Researcher: The target is an OmpR-family DNA-binding response regulator from Flavobacteriaceae, a protein with receiver and winged-helix domains. The binder is a nanobody.

Target sequence: MDTQPRKKILLVEDDPNFGMVLKAFLEIKKFDVTLCKDGGKALIIVKNQLFDFFILDVMLPNKDGFSIAKELKDKGIKTPFIFLTARIMKEDKVKGFELGALDYLEKPFDPDILYLKIQALLGKQSEVVLDDESTIYEIGNFKLDVVKRVLVLNDIETKLTYKESELLKMLIAFKDNILLRSQALSEIWGDDNYFTTKSMDVYITKLRKYLKSDKENKIEIQNIHGKGFRLILNE

Starting nanobody: QVQLQESGGGLVQAGGSLRLSCAASGNPFGFSAQGWYRQAPGKEREFVAAIFGGNETAYADSVKGRFTISRDNAKNTVYLQMNSLKPEDTAVYYCASTFLSYWGQGTQVTVSS

Predicted complex (target, then binder):
Amino acid sequence: MDTQPRKKILLVEDDPNFGMVLKAFLEIKKFDVTLCKDGGKALIIVKNQLFDFFILDVMLPNKDGFSIAKELKDKGIKTPFIFLTARIMKEDKVKGFELGALDYLEKPFDPDILYLKIQALLGKQSEVVLDDESTIYEIGNFKLDVVKRVLVLNDIETKLTYKESELLKMLIAFKDNILLRSQALSEIWGDDNYFTTKSMDVYITKLRKYLKSDKENKIEIQNIHGKGFRLILNE
Amino acid sequence: QVQLQESGGGLVQAGGSLRLSCAASGNPFGFSAQGWYRQAPGKEREFVAAIFGGNETAYADSVKGRFTISRDNAKNTVYLQMNSLKPEDTAVYYCASTFLSYWGQGTQVTVSS
């Protein structure tokens, strides 16, 4: 008996017959599929629901798949996705991968191959998330255990709240790169608004205080004006 | 090149039954997704039923419980058994390899009241 909820897919495809058959196929394969025929409406749906995967047709009325992918990227949405389209020019494939697509699959295609690609991409991401047995993250002399929510320095443990632990995990994962404020708020607070922004600033301050205790390393959380934060290790 | 040929259409009274056949030849990818679609005069073509490589099936809501799609891989033939036919089922029925974009020529089904 499978007690796990079905993975949720947003399928953006304007051909109602092709879209309906593909939705039916994926639902037979135990996915929960939302079919959207309009690229503009797709962005509204994404704001109101969480999805595990997107399938985006490039050639759509009102807002094409590349525009959708660009807006998702600009909003910091990391949901994996694949382009599925008849458009096969080399320049389009490069553009799709630059926008963060995991794959670019042209019509006509074998739906069993699409299913296998989706399973591999979701399984790979699930294995990374589920393989959190090695959920120890390191920065300087600190070790962060995200399962226990404990920050360890020289055998001294500091217990962290859920949000402190998740925020530090993301900062370490983005080490030397900008962690966008919107991305952290969306993933940890579930919403990006004035109040969650103020809440995150409090957690950043707490993390800075904890990180000062590593006297051998200068660990800094830089404020990147108008964008977010960057964790760096000096020395 | 894939060639799809429908047969089995005709005139039938409401409440009656018909069995459509779709013979396929030249399909380099097999029958990974074969289906039936229909188009009534003045309307857009609509999905009726599909059968997939693992013999899983899908049906449009308007035909669930009345139509059954099946496949004989040895004959490269897909069937649509249509029971409890209604005048609203009157249409040209097309066999298709949906994800490969191959279509048959269509067969007329007419259901009289």

Where do they meet?

Modeller: The structures and binding effects here are all inferred by computation, not observed. Numbering runs sequentially along each chain, without an antibody scheme. The site is a largely hydrophobic patch formed by the target's helix around N17 to I28 and the stretch around F109 and P111.

From the binder's framework, Y37 touches target N17, R45 and F47 make backbone hydrogen bonds to it, and F47 also rests on M20 and V21. In CDR2, F52 covers target V21, F25 and I28, while E56 touches I28. In CDR3, T98 meets target V21, and F99 lies among F18, V21, L22, F109 and P111, with a backbone hydrogen bond to F109. Each variant is compared with the parent, the best design so far.

Researcher: What does T98→N do in CDR3?

Modeller: It is predicted to boost binding greatly, and it is carried forward. Threonine touches target V21, whereas asparagine has no steady contact. Binder L100 now settles against target N17 and F18, although binder F99 loses its hydrogen bond to F109. The benefit may therefore be indirect, coming from how the loop sits.

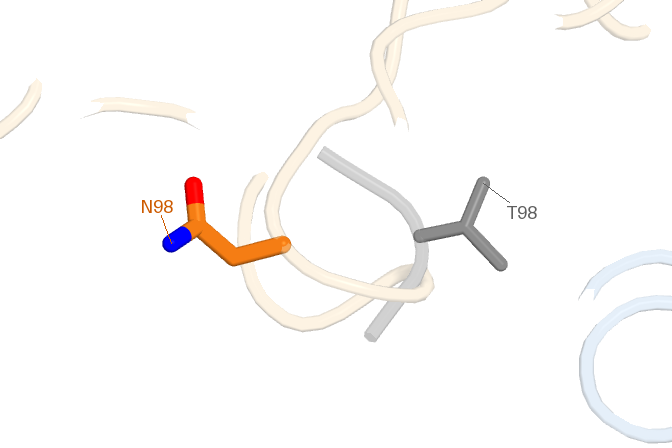
T98→N with the old binder laid onto the new pose, the old side chain gray and the new orange; target residues, blue in other close-ups, are too distant to be drawn. Each close-up shows one of several predicted models, with close polar atoms joined by dashes; a bond that most other predictions lack is treated as absent in the text.

Researcher: And F29→L + S101→A, in CDR1 and CDR3?

Modeller: This variant is a better predicted binder and becomes the parent. Binder F29 only grazes target H225, and leucine there makes no lasting contact. At position 101, serine's marginal contact with target P108 becomes close packing with alanine. A methyl group plausibly suits the nonpolar proline ring, but the edits arrive together, so neither can take the credit.

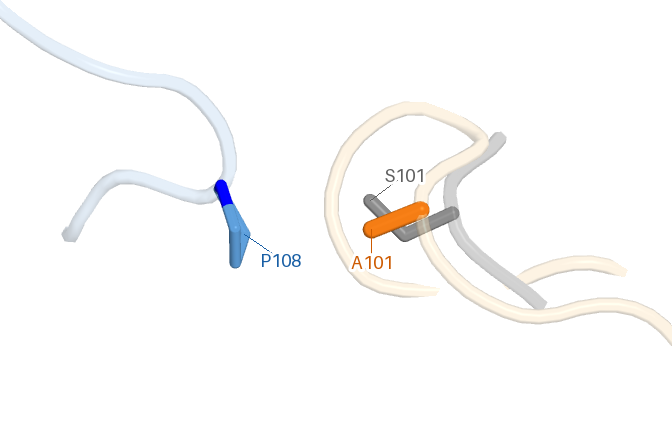
S101→A beside target P108.

Researcher: How does F52→K fare in CDR2?

Modeller: It is expected to be a much weaker binder, so F52 stays. In the parent, the ring lies across target V21, A24, F25 and I28. The lysine variant cannot be placed reliably on the target, probably because a flexible, charged chain is a poor cover for this nonpolar helix face.

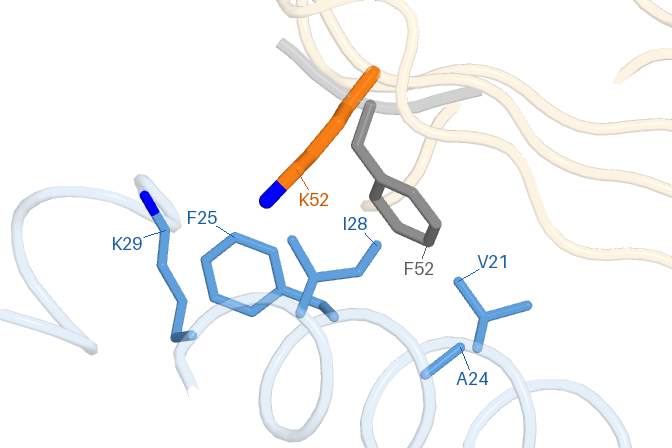
F52→K laid onto the parent's pose, with target V21, A24, F25, I28 and K29.

Researcher: What about F52→A?

Modeller: That is predicted to diminish binding sharply, and it is dropped. Again no dependable bound arrangement emerges. Alanine adds no charge, which suggests that losing the ring is damaging in itself: a methyl group cannot span the same surface.

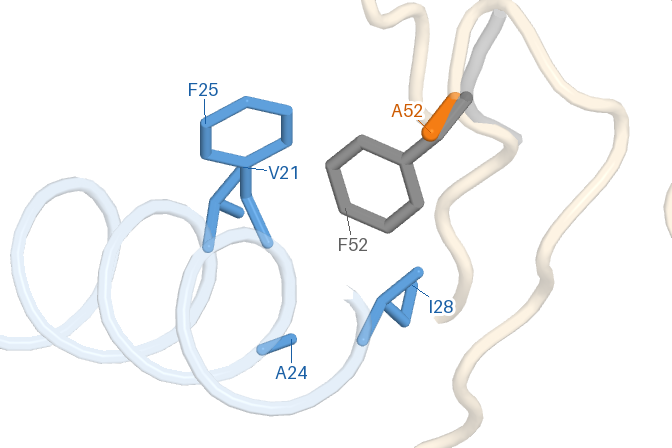
F52→A laid onto the parent's pose, with target V21, A24, F25 and I28.

Researcher: In CDR3, what happens with F99→I?

Modeller: The variant is a poorer predicted binder, and the parent stands. Isoleucine keeps target F18, F109 and P111 but gives up V21, L22 and F25, all of which the parent's phenylalanine reaches. In CDR1, binder A33 replaces S32 against target P111. The shorter, branched side chain seems to lack the reach for the helix side of the patch.

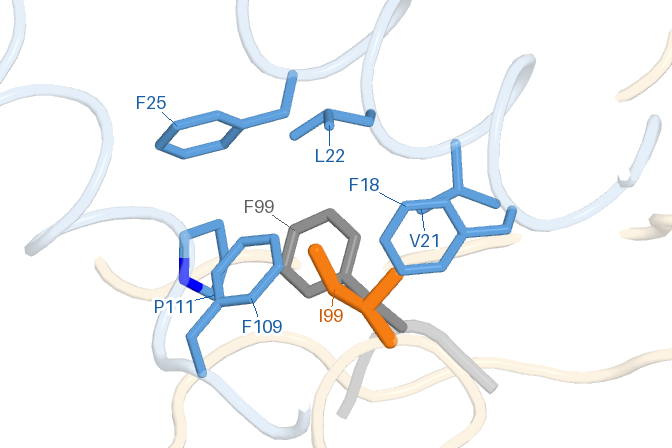
F99→I among target F18, V21, L22, F25, F109 and P111.

Researcher: And F99→M?

Modeller: This edit is predicted to boost binding, and it joins the parent. Methionine loses target F25 but keeps F18, V21, L22, F109 and P111. Binder A33 again replaces S32 on P111, so that switch alone cannot explain the gain. Binder E56 also comes near target D112, a potentially unfavorable pairing of negative charges. A long, flexible nonpolar chain may fit more comfortably than the ring while reaching residues that isoleucine misses.

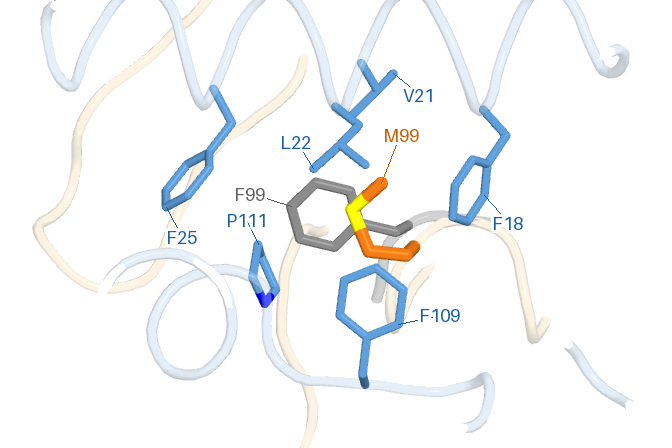
F99→M among target F18, V21, L22, F25, F109 and P111.

Researcher: What comes of G53→L in CDR2?

Modeller: It is expected to be a weaker binder and is not kept. Glycine scarcely reaches target D112, while leucine presses against it. Binder A33 loses target P111, and binder E56 moves away from D112. Setting a greasy group against a carboxylate, along with the lost packing, may outweigh any relief from repulsion.

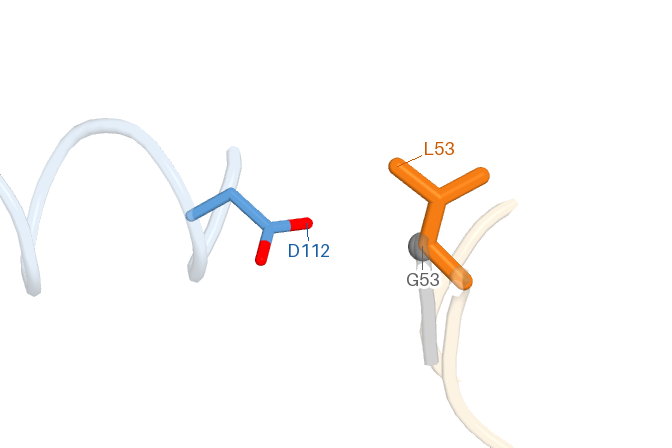
G53→L beside target D112.

Researcher: How about L100→F in CDR3?

Modeller: That makes a far poorer predicted binder, so L100 remains. Leucine contacts target N17, F18 and V21, but phenylalanine misses F18. The backbone hydrogen bond from binder R45 to target N17 goes too, as do the contact of binder A33 with P111 and the proximity of binder E56 to D112. Such scattered changes suggest that the bulkier ring shifts how the nanobody sits.

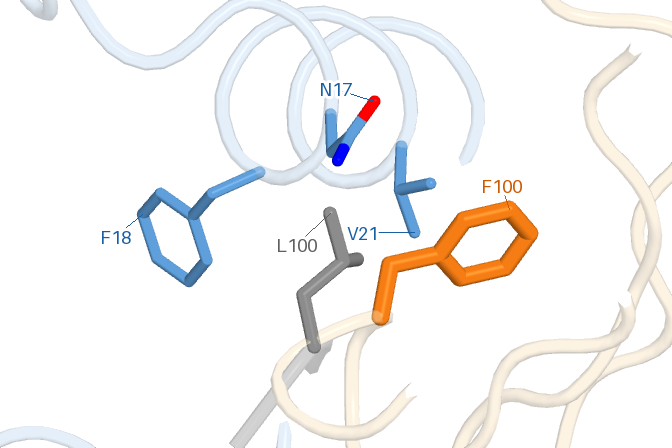
L100→F with target N17, F18 and V21.

Researcher: What does G53→N do in CDR2?

Modeller: Predicted binding is essentially unchanged, and the parent keeps glycine. Asparagine turns a faint contact with target D112 into hydrogen bonds to both D110 and D112, and binder E56 is no longer near D112. However, binder L100 loses target V21. These changes may cancel, and exposed hydrogen bonds often add little because they replace bonds to water.

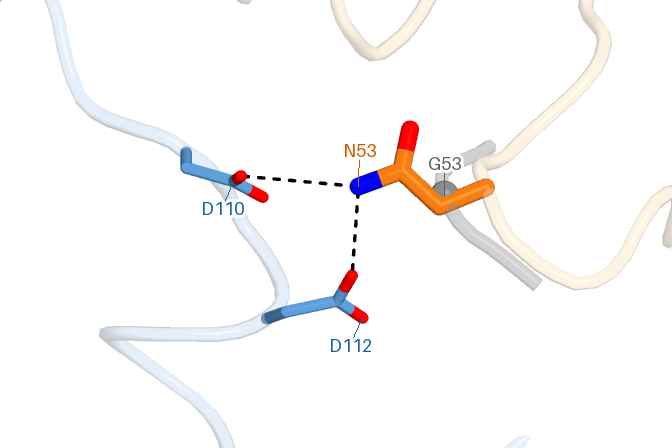
G53→N with target D110 and D112.

Researcher: And Y102→R in CDR3?

Modeller: It is predicted to diminish binding and is set aside. Tyrosine just brushes target P108, and arginine finds no steady partner. Binder L100 loses target V21, while binder E56 moves off D112. The tyrosine may help support the loop, but its slight target contact does not explain the result.

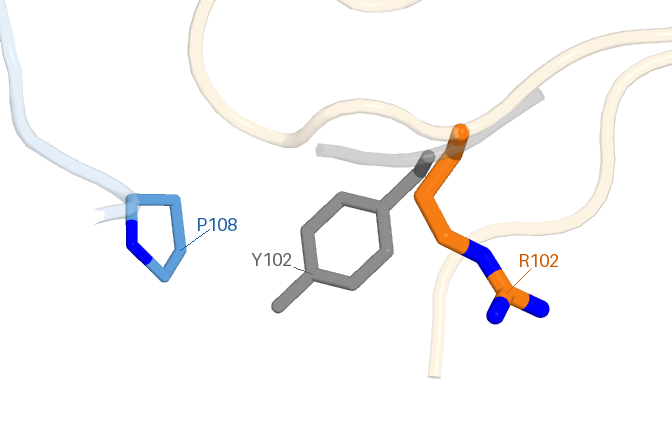
Y102→R near target P108.

Researcher: What happens with F52→W in CDR2?

Modeller: A much weaker binder is expected, so the parent is retained. Tryptophan keeps the ring's contacts with target V21, F25 and I28 and adds A24 and P111. Meanwhile, binder M99 loses target F109 and binder L100 loses V21. The larger ring appears to gain its extra contacts at the expense of CDR3.

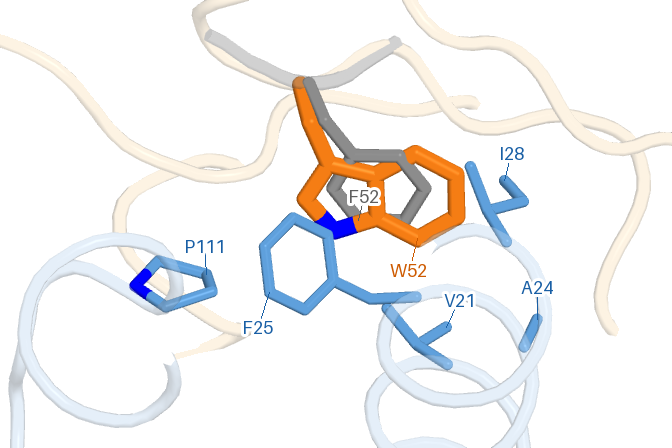
F52→W with the old binder laid onto the new pose, showing target V21, A24, F25, I28 and P111.

Researcher: And F52→N?

Modeller: This is a far poorer predicted binder, and it is discarded. Where phenylalanine covers target V21, F25 and I28, the asparagine variant has no trustworthy placement. A small polar amide presumably cannot replace that hydrophobic surface.

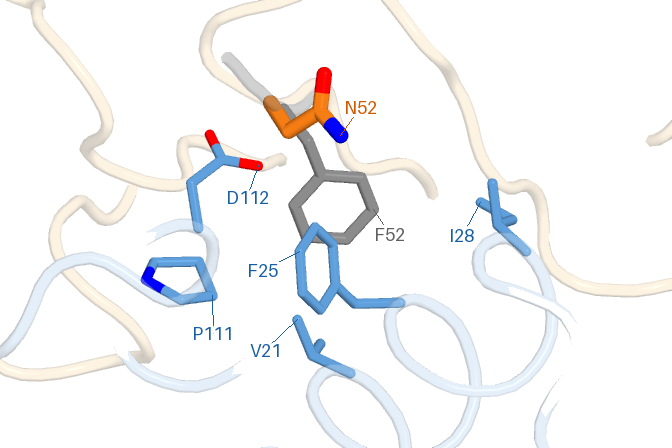
F52→N laid onto the parent's pose, with target V21, F25, I28, P111 and D112.

Researcher: How does L100→K fare in CDR3?

Modeller: The edit is predicted to diminish binding severely, and leucine stays. The variant's position on the target is too uncertain to assign contacts. Lysine would probably bring a charge against target F18 and V21, where leucine offers a nonpolar surface.

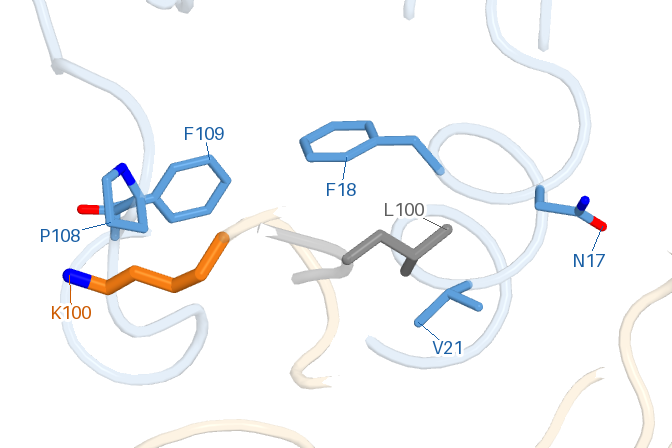
L100→K laid onto the parent's pose, with target N17, F18, V21, P108 and F109.

Researcher: What about T57→W + N98→F, in CDR2 and CDR3?

Modeller: This variant is expected to be a far weaker binder, and neither edit is kept. Position 57 only skims target I28 with either side chain. Binder N98 lies at the fringe of target P108, whereas F98 sits against V21. Binder M99 and L100 both lose V21, and binder E56 moves away from target D112. The new ring may displace its neighbors, though a contribution from W57 cannot be excluded.

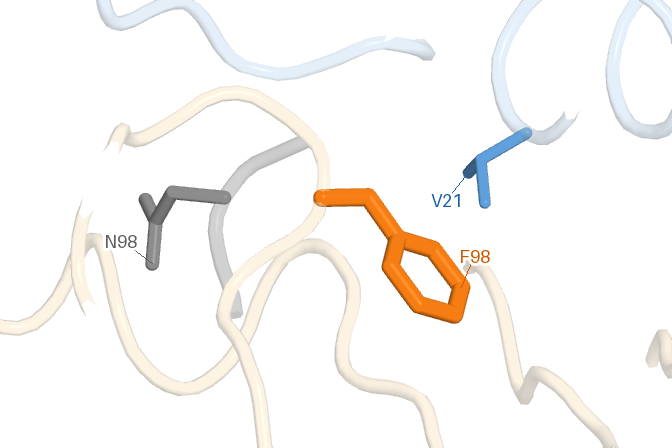
N98→F with the old binder laid onto the new pose, showing target V21.

Researcher: What does G54→K do in CDR2?

Modeller: Predicted binding stays about the same, so the parent stands. Glycine makes a glancing contact with target D112, and lysine an equally light one with K29. The position seems peripheral enough to tolerate the change.

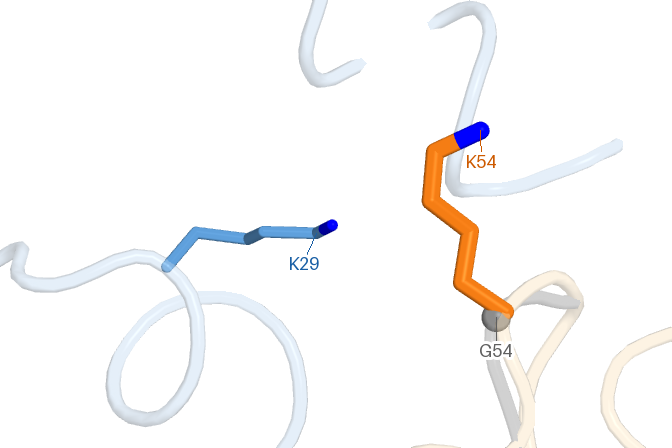
G54→K near target K29.

Researcher: Which design comes out best overall?

Modeller: The one carrying F29→L + T98→N + F99→M + S101→A. It is a far better predicted binder than the starting nanobody, with a confidently modelled interface.

Its sequence: QVQLQESGGGLVQAGGSLRLSCAASGNPLGFSAQGWYRQAPGKEREFVAAIFGGNETAYADSVKGRFTISRDNAKNTVYLQMNSLKPEDTAVYYCASNMLAYWGQGTQVTVSS

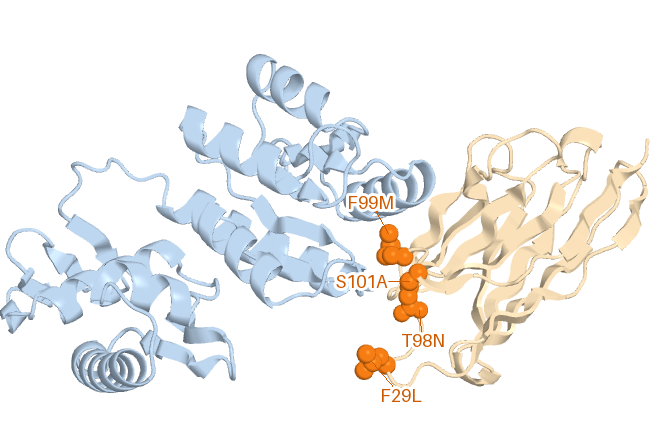
The whole final complex, with the target pale blue, the binder pale orange and the side chains that differ from the start as orange spheres.

Researcher: So what does this target want from a binder?

Modeller: The predictions favor closely fitted hydrophobic side chains around target V21, supplied by binder positions 52, 99 and 100. At 52 they favor phenylalanine over small, polar, charged or larger replacements. At 99 they prefer methionine, which bridges the helix and target F109 and P111, to phenylalanine, and phenylalanine to isoleucine. At 100, leucine does far better than phenylalanine or lysine.

Around that core, they favor asparagine over threonine at 98 and tyrosine over arginine at 102. Binder A101 rests on target P108, though it is supported only together with L29. Binder Y37, R45 and F47 hold target N17, binder A33 meets P111, and binder E56 forms a salt bridge with K29, but no variant tests those positions.

The predictions argue against charge or extra bulk at 52 and 100, and against leucine at 53 beside the acidic target D112. Above all, they give no reward for new contacts that come with M99 or L100 losing part of their hold on the hydrophobic patch.